Biochemist: The target is an acyl-CoA thioesterase from Cyanophyceae, possibly just one domain: MKKENCVKNENFLVCVHTDSIPLRPNDFDWSLQLNNSVFLELLETGRWNWCLANNMDLRYHHLVGVVVRIEIDYIKPVYWDPLASLQVSTELEKIEKYSLYLQQTIEDICGVVIAKAKLRLALFDKERRTPVAINLEELQQLGTK

The starting design is a 65-residue minibinder: HREDDDDEYSRVFRVTVDLGGDTYPVEIEFIADDDGRFRRVEIRAIGFAFDADRVAIELLRKLRN

This is the structural model for those sequences.
């Protein structure tokens, strides 16, 4: 049983989010191992769901989060299993004025770590084409509208 | 320090992504073991913030490991 981790202050609450994502036959290469690109796709899904779970759904706004840096460690290979799912966890590491730092972990159903990633994201205003200072309270207010 | 990861090697690629008519450079560093399996990948945007994630996914898909 996994504890839920949250970052909280007077203005916002942001918690870890974990997804169970089923794997598809197309996700594997001819050696029956999970393609390295799919690890990034799983992480991307996890980040979207982390945003939704934390009330930061910005799909209908002029603001967009963009990944400016990813570091991923491929710790264990994954072999094809038609019933396999992986657990993707996403959590806030820290916030700077113009950068949001996330940590992500991919585990198998038994909790064995498959991959770990650290990401740096920037918030961008599509209309002005400029970076925007990170304010989680504002993002959560926008996401609830 | 012969027991460090010295027998891994890295390659760096600079890739240009076309997003809406603008091009954005990305630097991608791959670290692989002796079998050619990736142990670590670092991807970063060069210059302006843009979605380096999608570029890295497409490139890795074409490399097919």
């Amino acid at each position: 049983m996994k504890k839920e981790n949250c970052v909280k202050n007077e203005n916002f609450l942001v918690c870890v989010h974990t997804d169970s994502i089923p794997l598809r036959p197309n996700d594997f290469d001819w050696s029956l191992q999970l393609n390295n690109s799919v690890f990034l796709e799983l992480l991307e899904t996890g980040r979207w769901n982390w945003c939704l779970a934390n009330n930061m759904d910005l799909r209908y706004h002029h603001l967009v989060g963009v990944v400016v840096r990813i570091e991923i460690d491929y710790i264990k290979p994954v072999y094809w299993d038609p019933l396999a799912s992986l657990q993707v966890s996403t959590e806030l590491e820290k916030i700077e004025k113009y950068s949001l730092y996330l940590q992500q972990t991919i585990e198998d159903i038994c909790g064995v770590v498959i991959a770990k990633a650290k990401l740096r994201l920037a918030l961008f205003d599509k209309e002005r084409r400029t970076p925007v200072a990170i304010n989680l309270e504002e993002l959560q207010q926008l996401g609830t509208k | 320090h012969r027991e460090d990861d010295d027998d891994e090697y890295s390659r760096v690629f600079r890739v240009t992504v076309d997003l809406g008519g603008d091009t954005y450079p990305v630097e991608i560093e791959f670290i692989a073991d002796d079998d050619g399996r990736f142990r670590r990948v670092e991807i970063r945007a060069i210059g302006f913030a843009f979605d380096a994630d999608r570029v890295a996914i497409e490139l890795l898909r074409k490399l097919r490991n």

What does the site look like?

Structural biologist: The target presents a strand running from Gly65 to Tyr74, a helical face including Leu40, Glu41, Glu44 and Arg47, and nearby Arg120, Phe124 and Arg129. All structures and outcomes here are computed, and no affinity is measured.

Biochemist: What happens with Phe38Asp + Val41Ile + Ile43Leu + Ala56Glu in the binder?

Structural biologist: The start has no reliable placement, so there are no old contacts to describe. The modelled interaction gets weaker. This variant finds no dependable pose either, leaving the cause unclear.

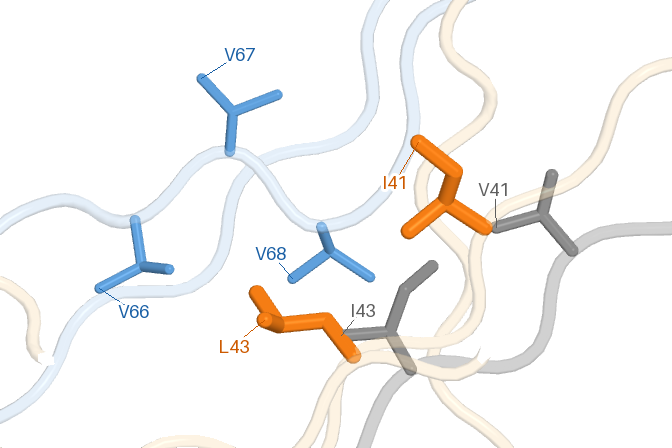
Val41Ile + Ile43Leu near target Val66, Val67 and Val68, with the old binder laid onto the new pose, old side chains gray, new ones orange and target residues blue. The close-ups each come from a single predicted structure, whose polar contacts are dashed; some don't hold up in repeat predictions, and the text doesn't count them.

Biochemist: And Glu42Ala + Arg44Glu?

Structural biologist: Both sit on the binder's third strand, without established contacts. The modelled interaction strengthens, giving a new baseline with a credible pose. Ala42 lies against target Glu71, and binder Glu44 forms salt bridges with target Arg69 and Arg120. Together they probably relieve like-charge repulsion and add attraction.

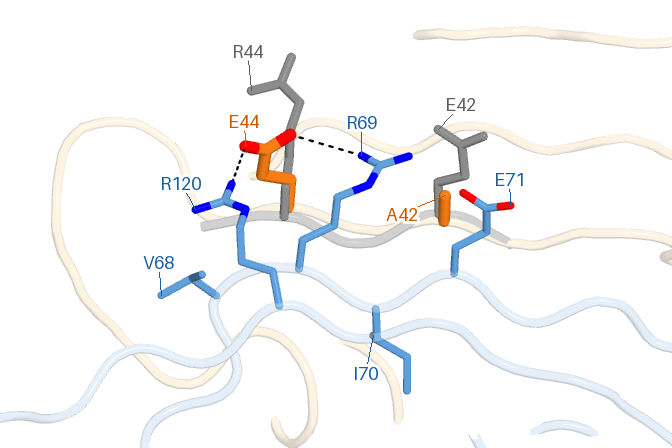
Glu42Ala + Arg44Glu with target Arg69, Glu71 and Arg120.

Biochemist: What about Ala52Arg + Ile57Arg, in the binder's helix?

Structural biologist: Ala52 makes a backbone hydrogen bond with target Val67 and touches Val68, while Ile57 rests on target Leu40 and Glu41. The modelled interaction becomes far weaker, and the pose is uncertain. Long, charged arginines may not fit these close-packed spots.

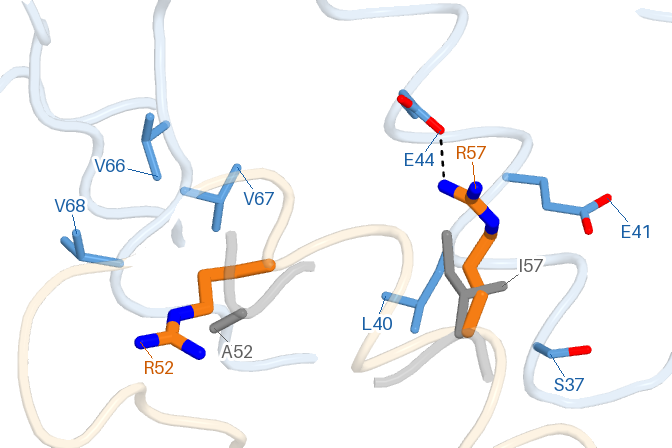
Ala52Arg + Ile57Arg with target Leu40, Glu41, Val67 and Val68.

Biochemist: How does Arg39Phe + Ala49Leu + Ile57Phe + Leu60Tyr fare?

Structural biologist: Arg39 pairs its backbone with target Tyr74, and Ala49 touches target Phe124. Ile57 and Leu60 cover the target helix from Asn36 to Glu41. A much weaker modelled interaction results, with no trustworthy pose. The aromatic rings could crowd that helix, though no replacement is isolated.

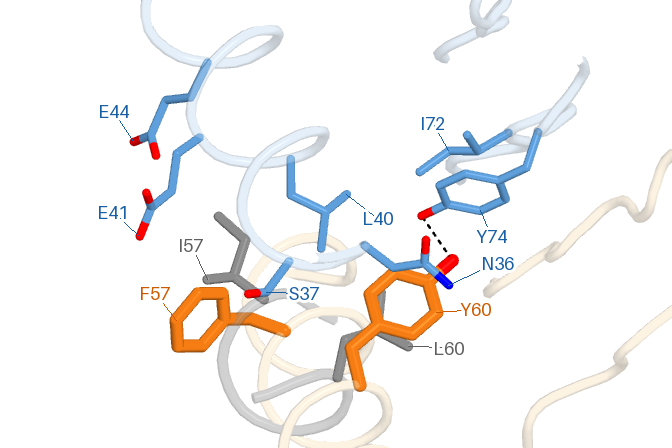
Ile57Phe + Leu60Tyr with target Asn36, Ser37, Leu40 and Glu41.

Biochemist: And Phe50Tyr alone?

Structural biologist: This loop residue only grazes target Val66, Val67 and Val68. The modelled interaction gets stronger, so Tyr50 joins the baseline. It too is peripheral. Elsewhere, binder Asp53 gains contact with target Ile70, and binder Arg40 loses its salt bridge to target Glu71. These changes don't clearly explain the gain.

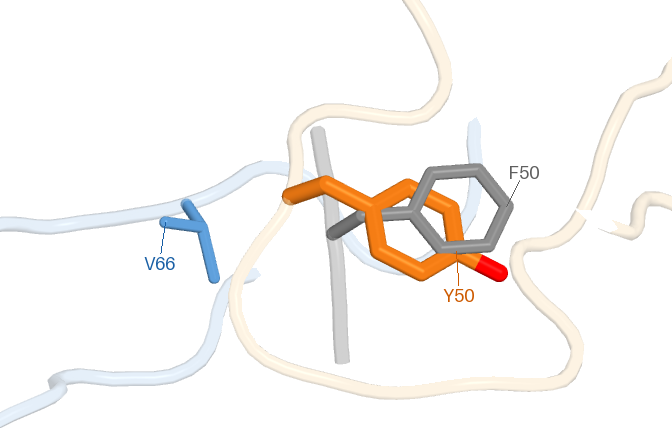
Phe50Tyr beside target Val66.

Biochemist: What does Arg39Lys do?

Structural biologist: Arg39 holds target Tyr74 through its backbone. The modelled interaction is about the same, and the baseline stays. Lysine keeps both that hydrogen bond and the charge, which probably explains the tolerance.

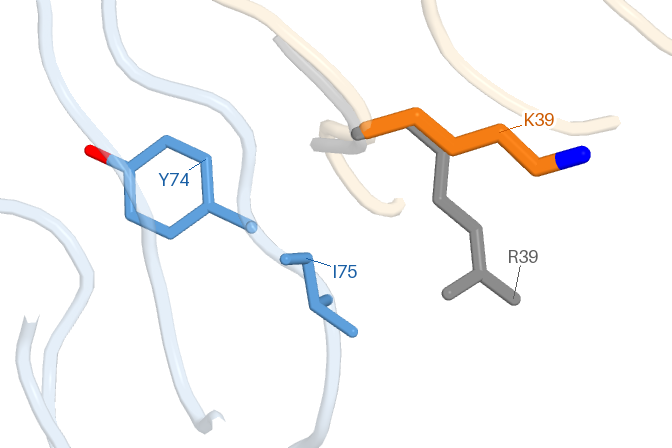
Arg39Lys with target Tyr74 and Ile75.

Biochemist: And Ile43Val?

Structural biologist: Ile43 shares a backbone hydrogen bond with target Ile70. The modelled interaction hardly changes, so isoleucine remains. Valine, also well suited to strands, preserves the bond, and binder Arg40 regains its bridge to target Glu71 without evident benefit.

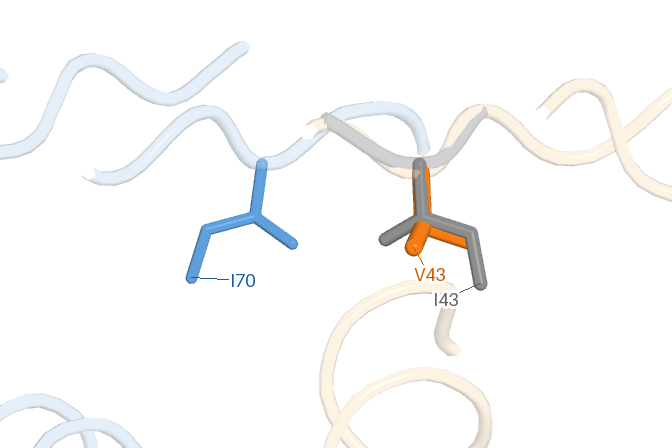
Ile43Val beside target Ile70.

Biochemist: What comes of Phe38Val + Ala42Phe + Asp51Met + Asp53Asn?

Structural biologist: Phe38 leans on target Tyr74, and Ala42 on Glu71. Asp51 touches target Val66 and hydrogen-bonds to the Val67 backbone. Asp53 contacts target Val67 and Ile70 and forms a salt bridge with Arg47, but sits near the like-charged target Glu44. The modelled interaction weakens sharply, leaving no reliable pose. Losing the aspartates' polar contacts or adding bulk at 42 could be responsible.

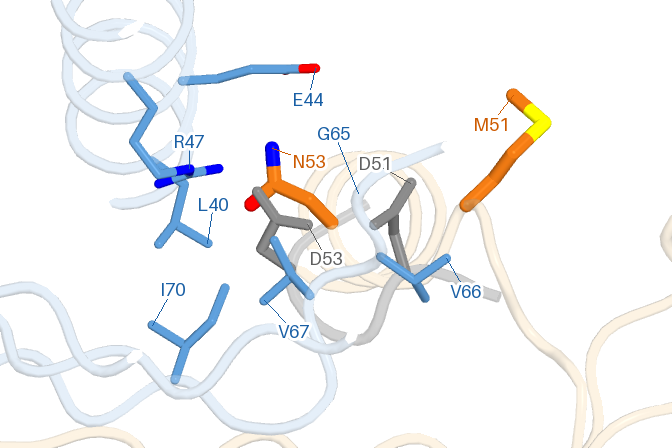
Asp51Met + Asp53Asn with target Glu44, Arg47, Val66 and Val67.

Biochemist: And Arg40Gly + Asp51Met + Asp53Gln + Leu60Val?

Structural biologist: Besides those aspartate contacts, Arg40 has a salt bridge to target Asp73, and Leu60 touches target Asn36 and Ser37. The modelled interaction is weaker, and the binder shifts. Gly40 loses the bridge. Met51 bonds to target Val67 through its own backbone, Gln53 hydrogen-bonds to target Leu40 and Arg47, and Val60 also reaches Leu40. These gains apparently fail to offset the losses, which include binder Ala52's bond to target Val67.

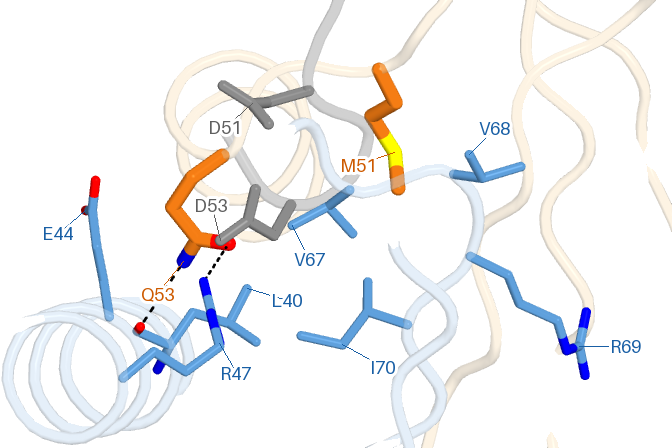
Asp51Met + Asp53Gln with target Leu40, Arg47, Val67 and Arg69.

Biochemist: What about Arg39Lys + Asp51Glu + Ile57Leu + Arg64Lys?

Structural biologist: Arg39, Asp51 and Ile57 hold target Tyr74, Val66 and Val67, and Leu40 and Glu41, respectively. Arg64 forms a salt bridge with target Asp29. Here the modelled interaction gets weaker. Lys39 keeps its bond and Leu57 adds target Ser37, but Lys64 has no lasting partner and Glu51 misses the Val67 backbone. Glutamate may be too long for that hydrogen bond.

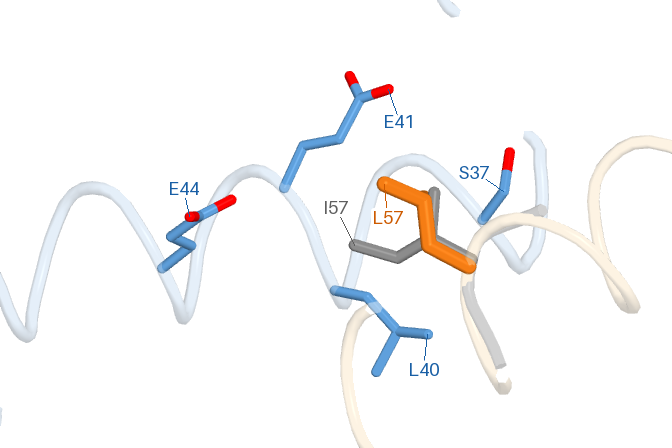
Ile57Leu with target Ser37, Leu40 and Glu41.

Biochemist: And Val41Ile + Ala49Phe + Asp53Ser + Asn65Gln?

Structural biologist: Val41 pairs with target Ile72 and touches Tyr74, Ala49 meets target Phe124, Asp53 lies by target Glu44 and Arg47, and Asn65 brushes target Asp29. The modelled interaction grows stronger, and all four enter the baseline. Ile41 keeps valine's contacts, Phe49 reaches target Arg129 as well as Phe124, and Gln65 has no steady partner. Ser53 still touches target Val67 and Ile70, shedding both the salt bridge and the like-charge pairing. Broader packing and less repulsion may both help.

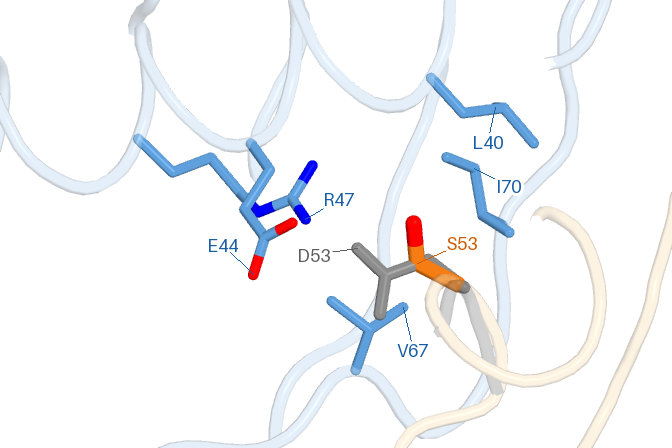
Asp53Ser with target Glu44, Arg47, Val67 and Ile70.

Biochemist: How about Glu3Leu + Phe38Leu + Arg39Lys + Arg64Gly?

Structural biologist: Glu3 has no stable contact, Phe38 and Arg39 engage target Tyr74, and Arg64 now touches target Asn35. This gives a stronger modelled interaction and becomes the baseline. Leu38 reaches target Asn36 as well as Tyr74, and Lys39 keeps the backbone bond. Leu3 and Gly64 have no steady partners, but binder Gln65 now hydrogen-bonds with target Asn36 and Ser37. Glycine's flexibility might let the tail settle there.

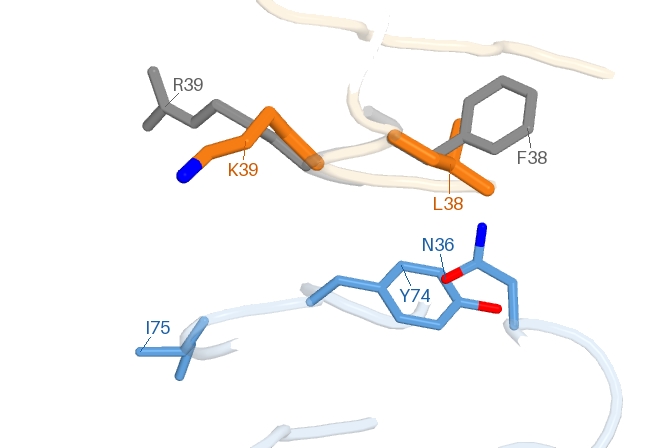
Phe38Leu + Arg39Lys with target Asn36, Tyr74 and Ile75.

Biochemist: What does Arg14Ile do?

Structural biologist: Arg14, on the binder's first strand, makes no lasting target contact. The modelled interaction holds level, and arginine stays. Isoleucine is equally uninvolved, presumably being too distant, though binder Ser53 picks up contact with target Ile70.

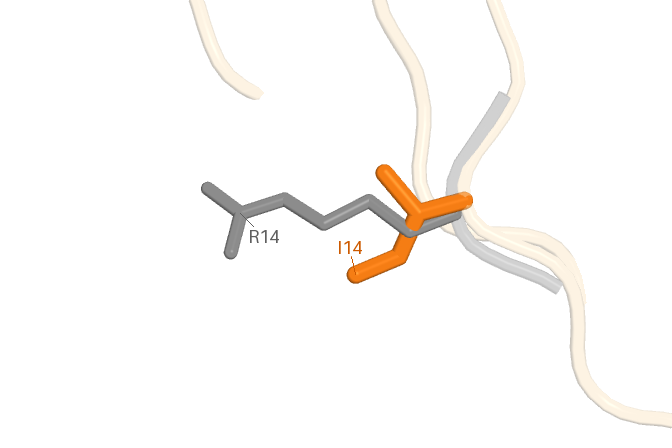
Arg14Ile, with no target residue close enough to draw.

Biochemist: And Phe13Glu + Asp22Val?

Structural biologist: These sit on the binder's first and second strands, and neither engages the target. With the modelled interaction essentially unchanged, the baseline stands. The new residues also make no steady contacts, which likely explains the indifference.

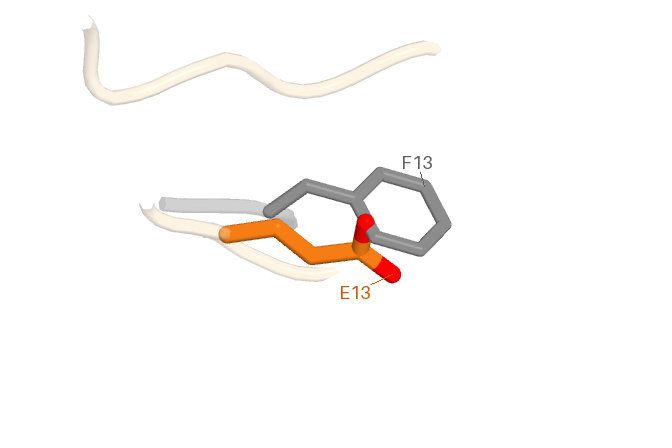
Phe13Glu, with no target residue near enough to show.

Biochemist: What happens with Leu38Val + Lys39Asp + Phe49Tyr + Ile57Tyr?

Structural biologist: Leu38 touches target Asn36 and Tyr74, Lys39 pairs with Tyr74, Phe49 lies on target Phe124 and Arg129, and Ile57 on target Leu40 and Glu41. The modelled interaction gets much weaker. Asp39 keeps the backbone bond and Tyr57 hydrogen-bonds to target Glu41, but Val38 loses Asn36 and Tyr49 trades Arg129 for Pro131. Binder Ile41, Phe48 and Asp51 also lose packing, so the bulky Tyr57 may be unsettling the fit.

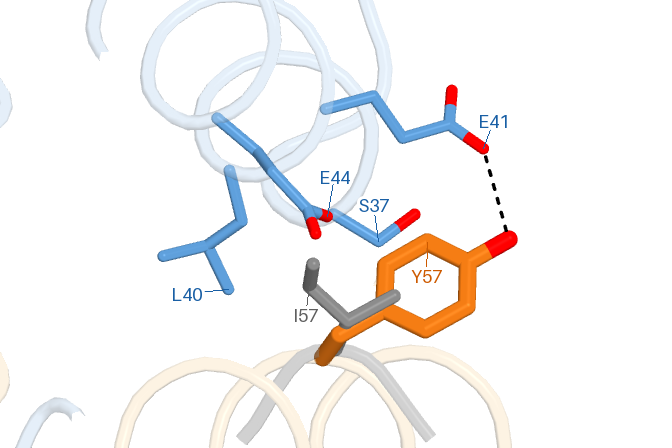
Ile57Tyr with target Ser37, Leu40, Glu41 and Glu44.

Biochemist: And Ile43Val + Ile46Leu?

Structural biologist: Ile43 pairs with target Ile70, while Ile46, in a loop, has no regular partner. There is little difference in the modelled interaction, so neither is kept. Val43 retains the backbone bond and Leu46 stays uninvolved. New contacts elsewhere, including binder Ser53 with target Arg47, seem to add little.

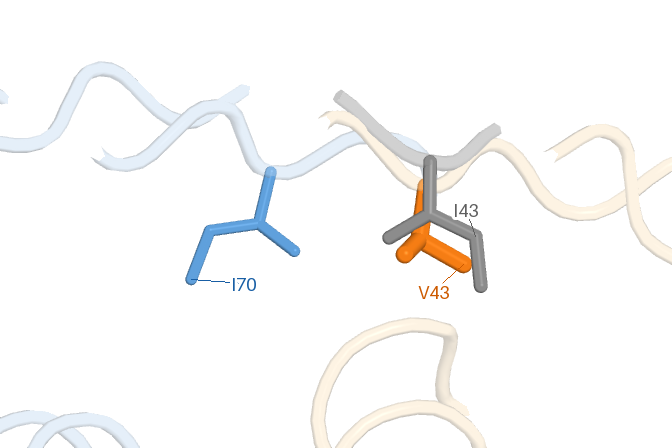
Ile43Val next to target Ile70.

Biochemist: What about Asp51Phe?

Structural biologist: Asp51 nestles against target Val66 and Val67 and hydrogen-bonds to the Val67 backbone. The modelled interaction is far weaker, with no dependable pose. Phenylalanine's side chain cannot make that bond and may be too large. Since methionine and glutamate also appear only in losing variants, a short polar side chain seems preferred.

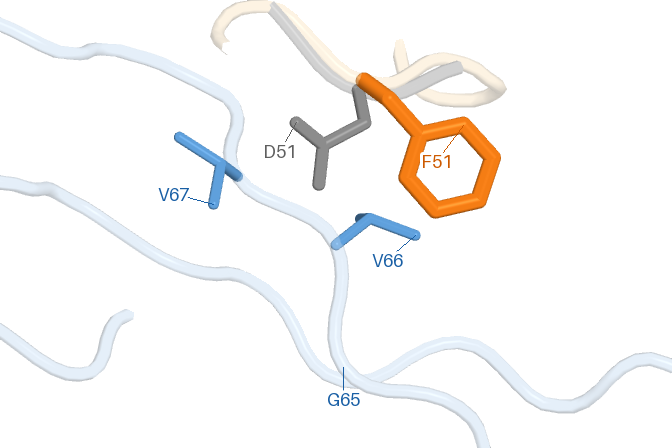
Asp51Phe with target Gly65, Val66 and Val67.

Biochemist: Which design is best overall?

Structural biologist: The baseline completed by Glu3Leu + Phe38Leu + Arg39Lys + Arg64Gly, whose modelled interaction is far stronger than the start's and whose pose is confident: HRLDDDDEYSRVFRVTVDLGGDTYPVEIEFIADDDGRLKRIAIEAIGFFYDASRVAIELLRKLGQ

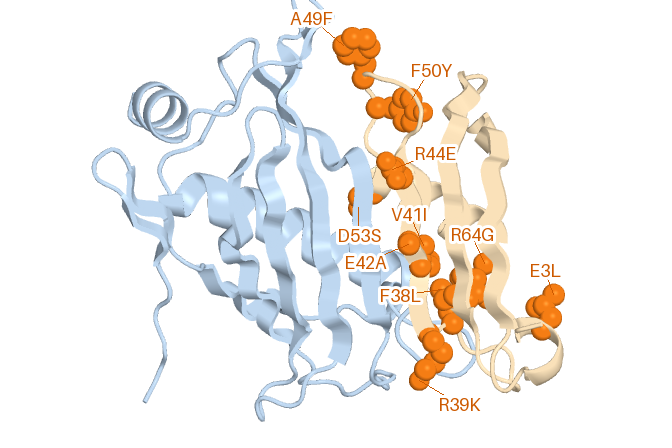
The final complex, with the target pale blue, the binder pale orange and side chains that differ from the start as orange spheres.

Biochemist: So what does this target want?

Structural biologist: The predictions favor a strand paired with the target's own, with binder positions 39, 41, 43 and 45 bonding to the backbones of target Tyr74, Ile72, Ile70 and Val68. Along it, they favor complementary side chains: binder Arg40 for target Glu71 and Asp73, a small Ala42 beside target Glu71, and binder Glu44 for target Arg69 and Arg120.

Binder Asp51 and Ala52 hold target Val67, with a small, neutral Ser53 alongside. Binder Phe48 and Phe49 cover target Phe124. Against the target helix, the binder places aliphatic Leu38, Ile57 and Leu60, with Arg54 and Arg61 meeting target Glu44 and Glu41, and Gln65 bonding to target Asn36 and Ser37.

The clearest thing to avoid is a bulky hydrophobic side chain at binder position 51. The predictions also disfavor arginine at 52, arginine or aromatics at 57, and a return to the original charges at 42 and 44, although that evidence comes from combined replacements.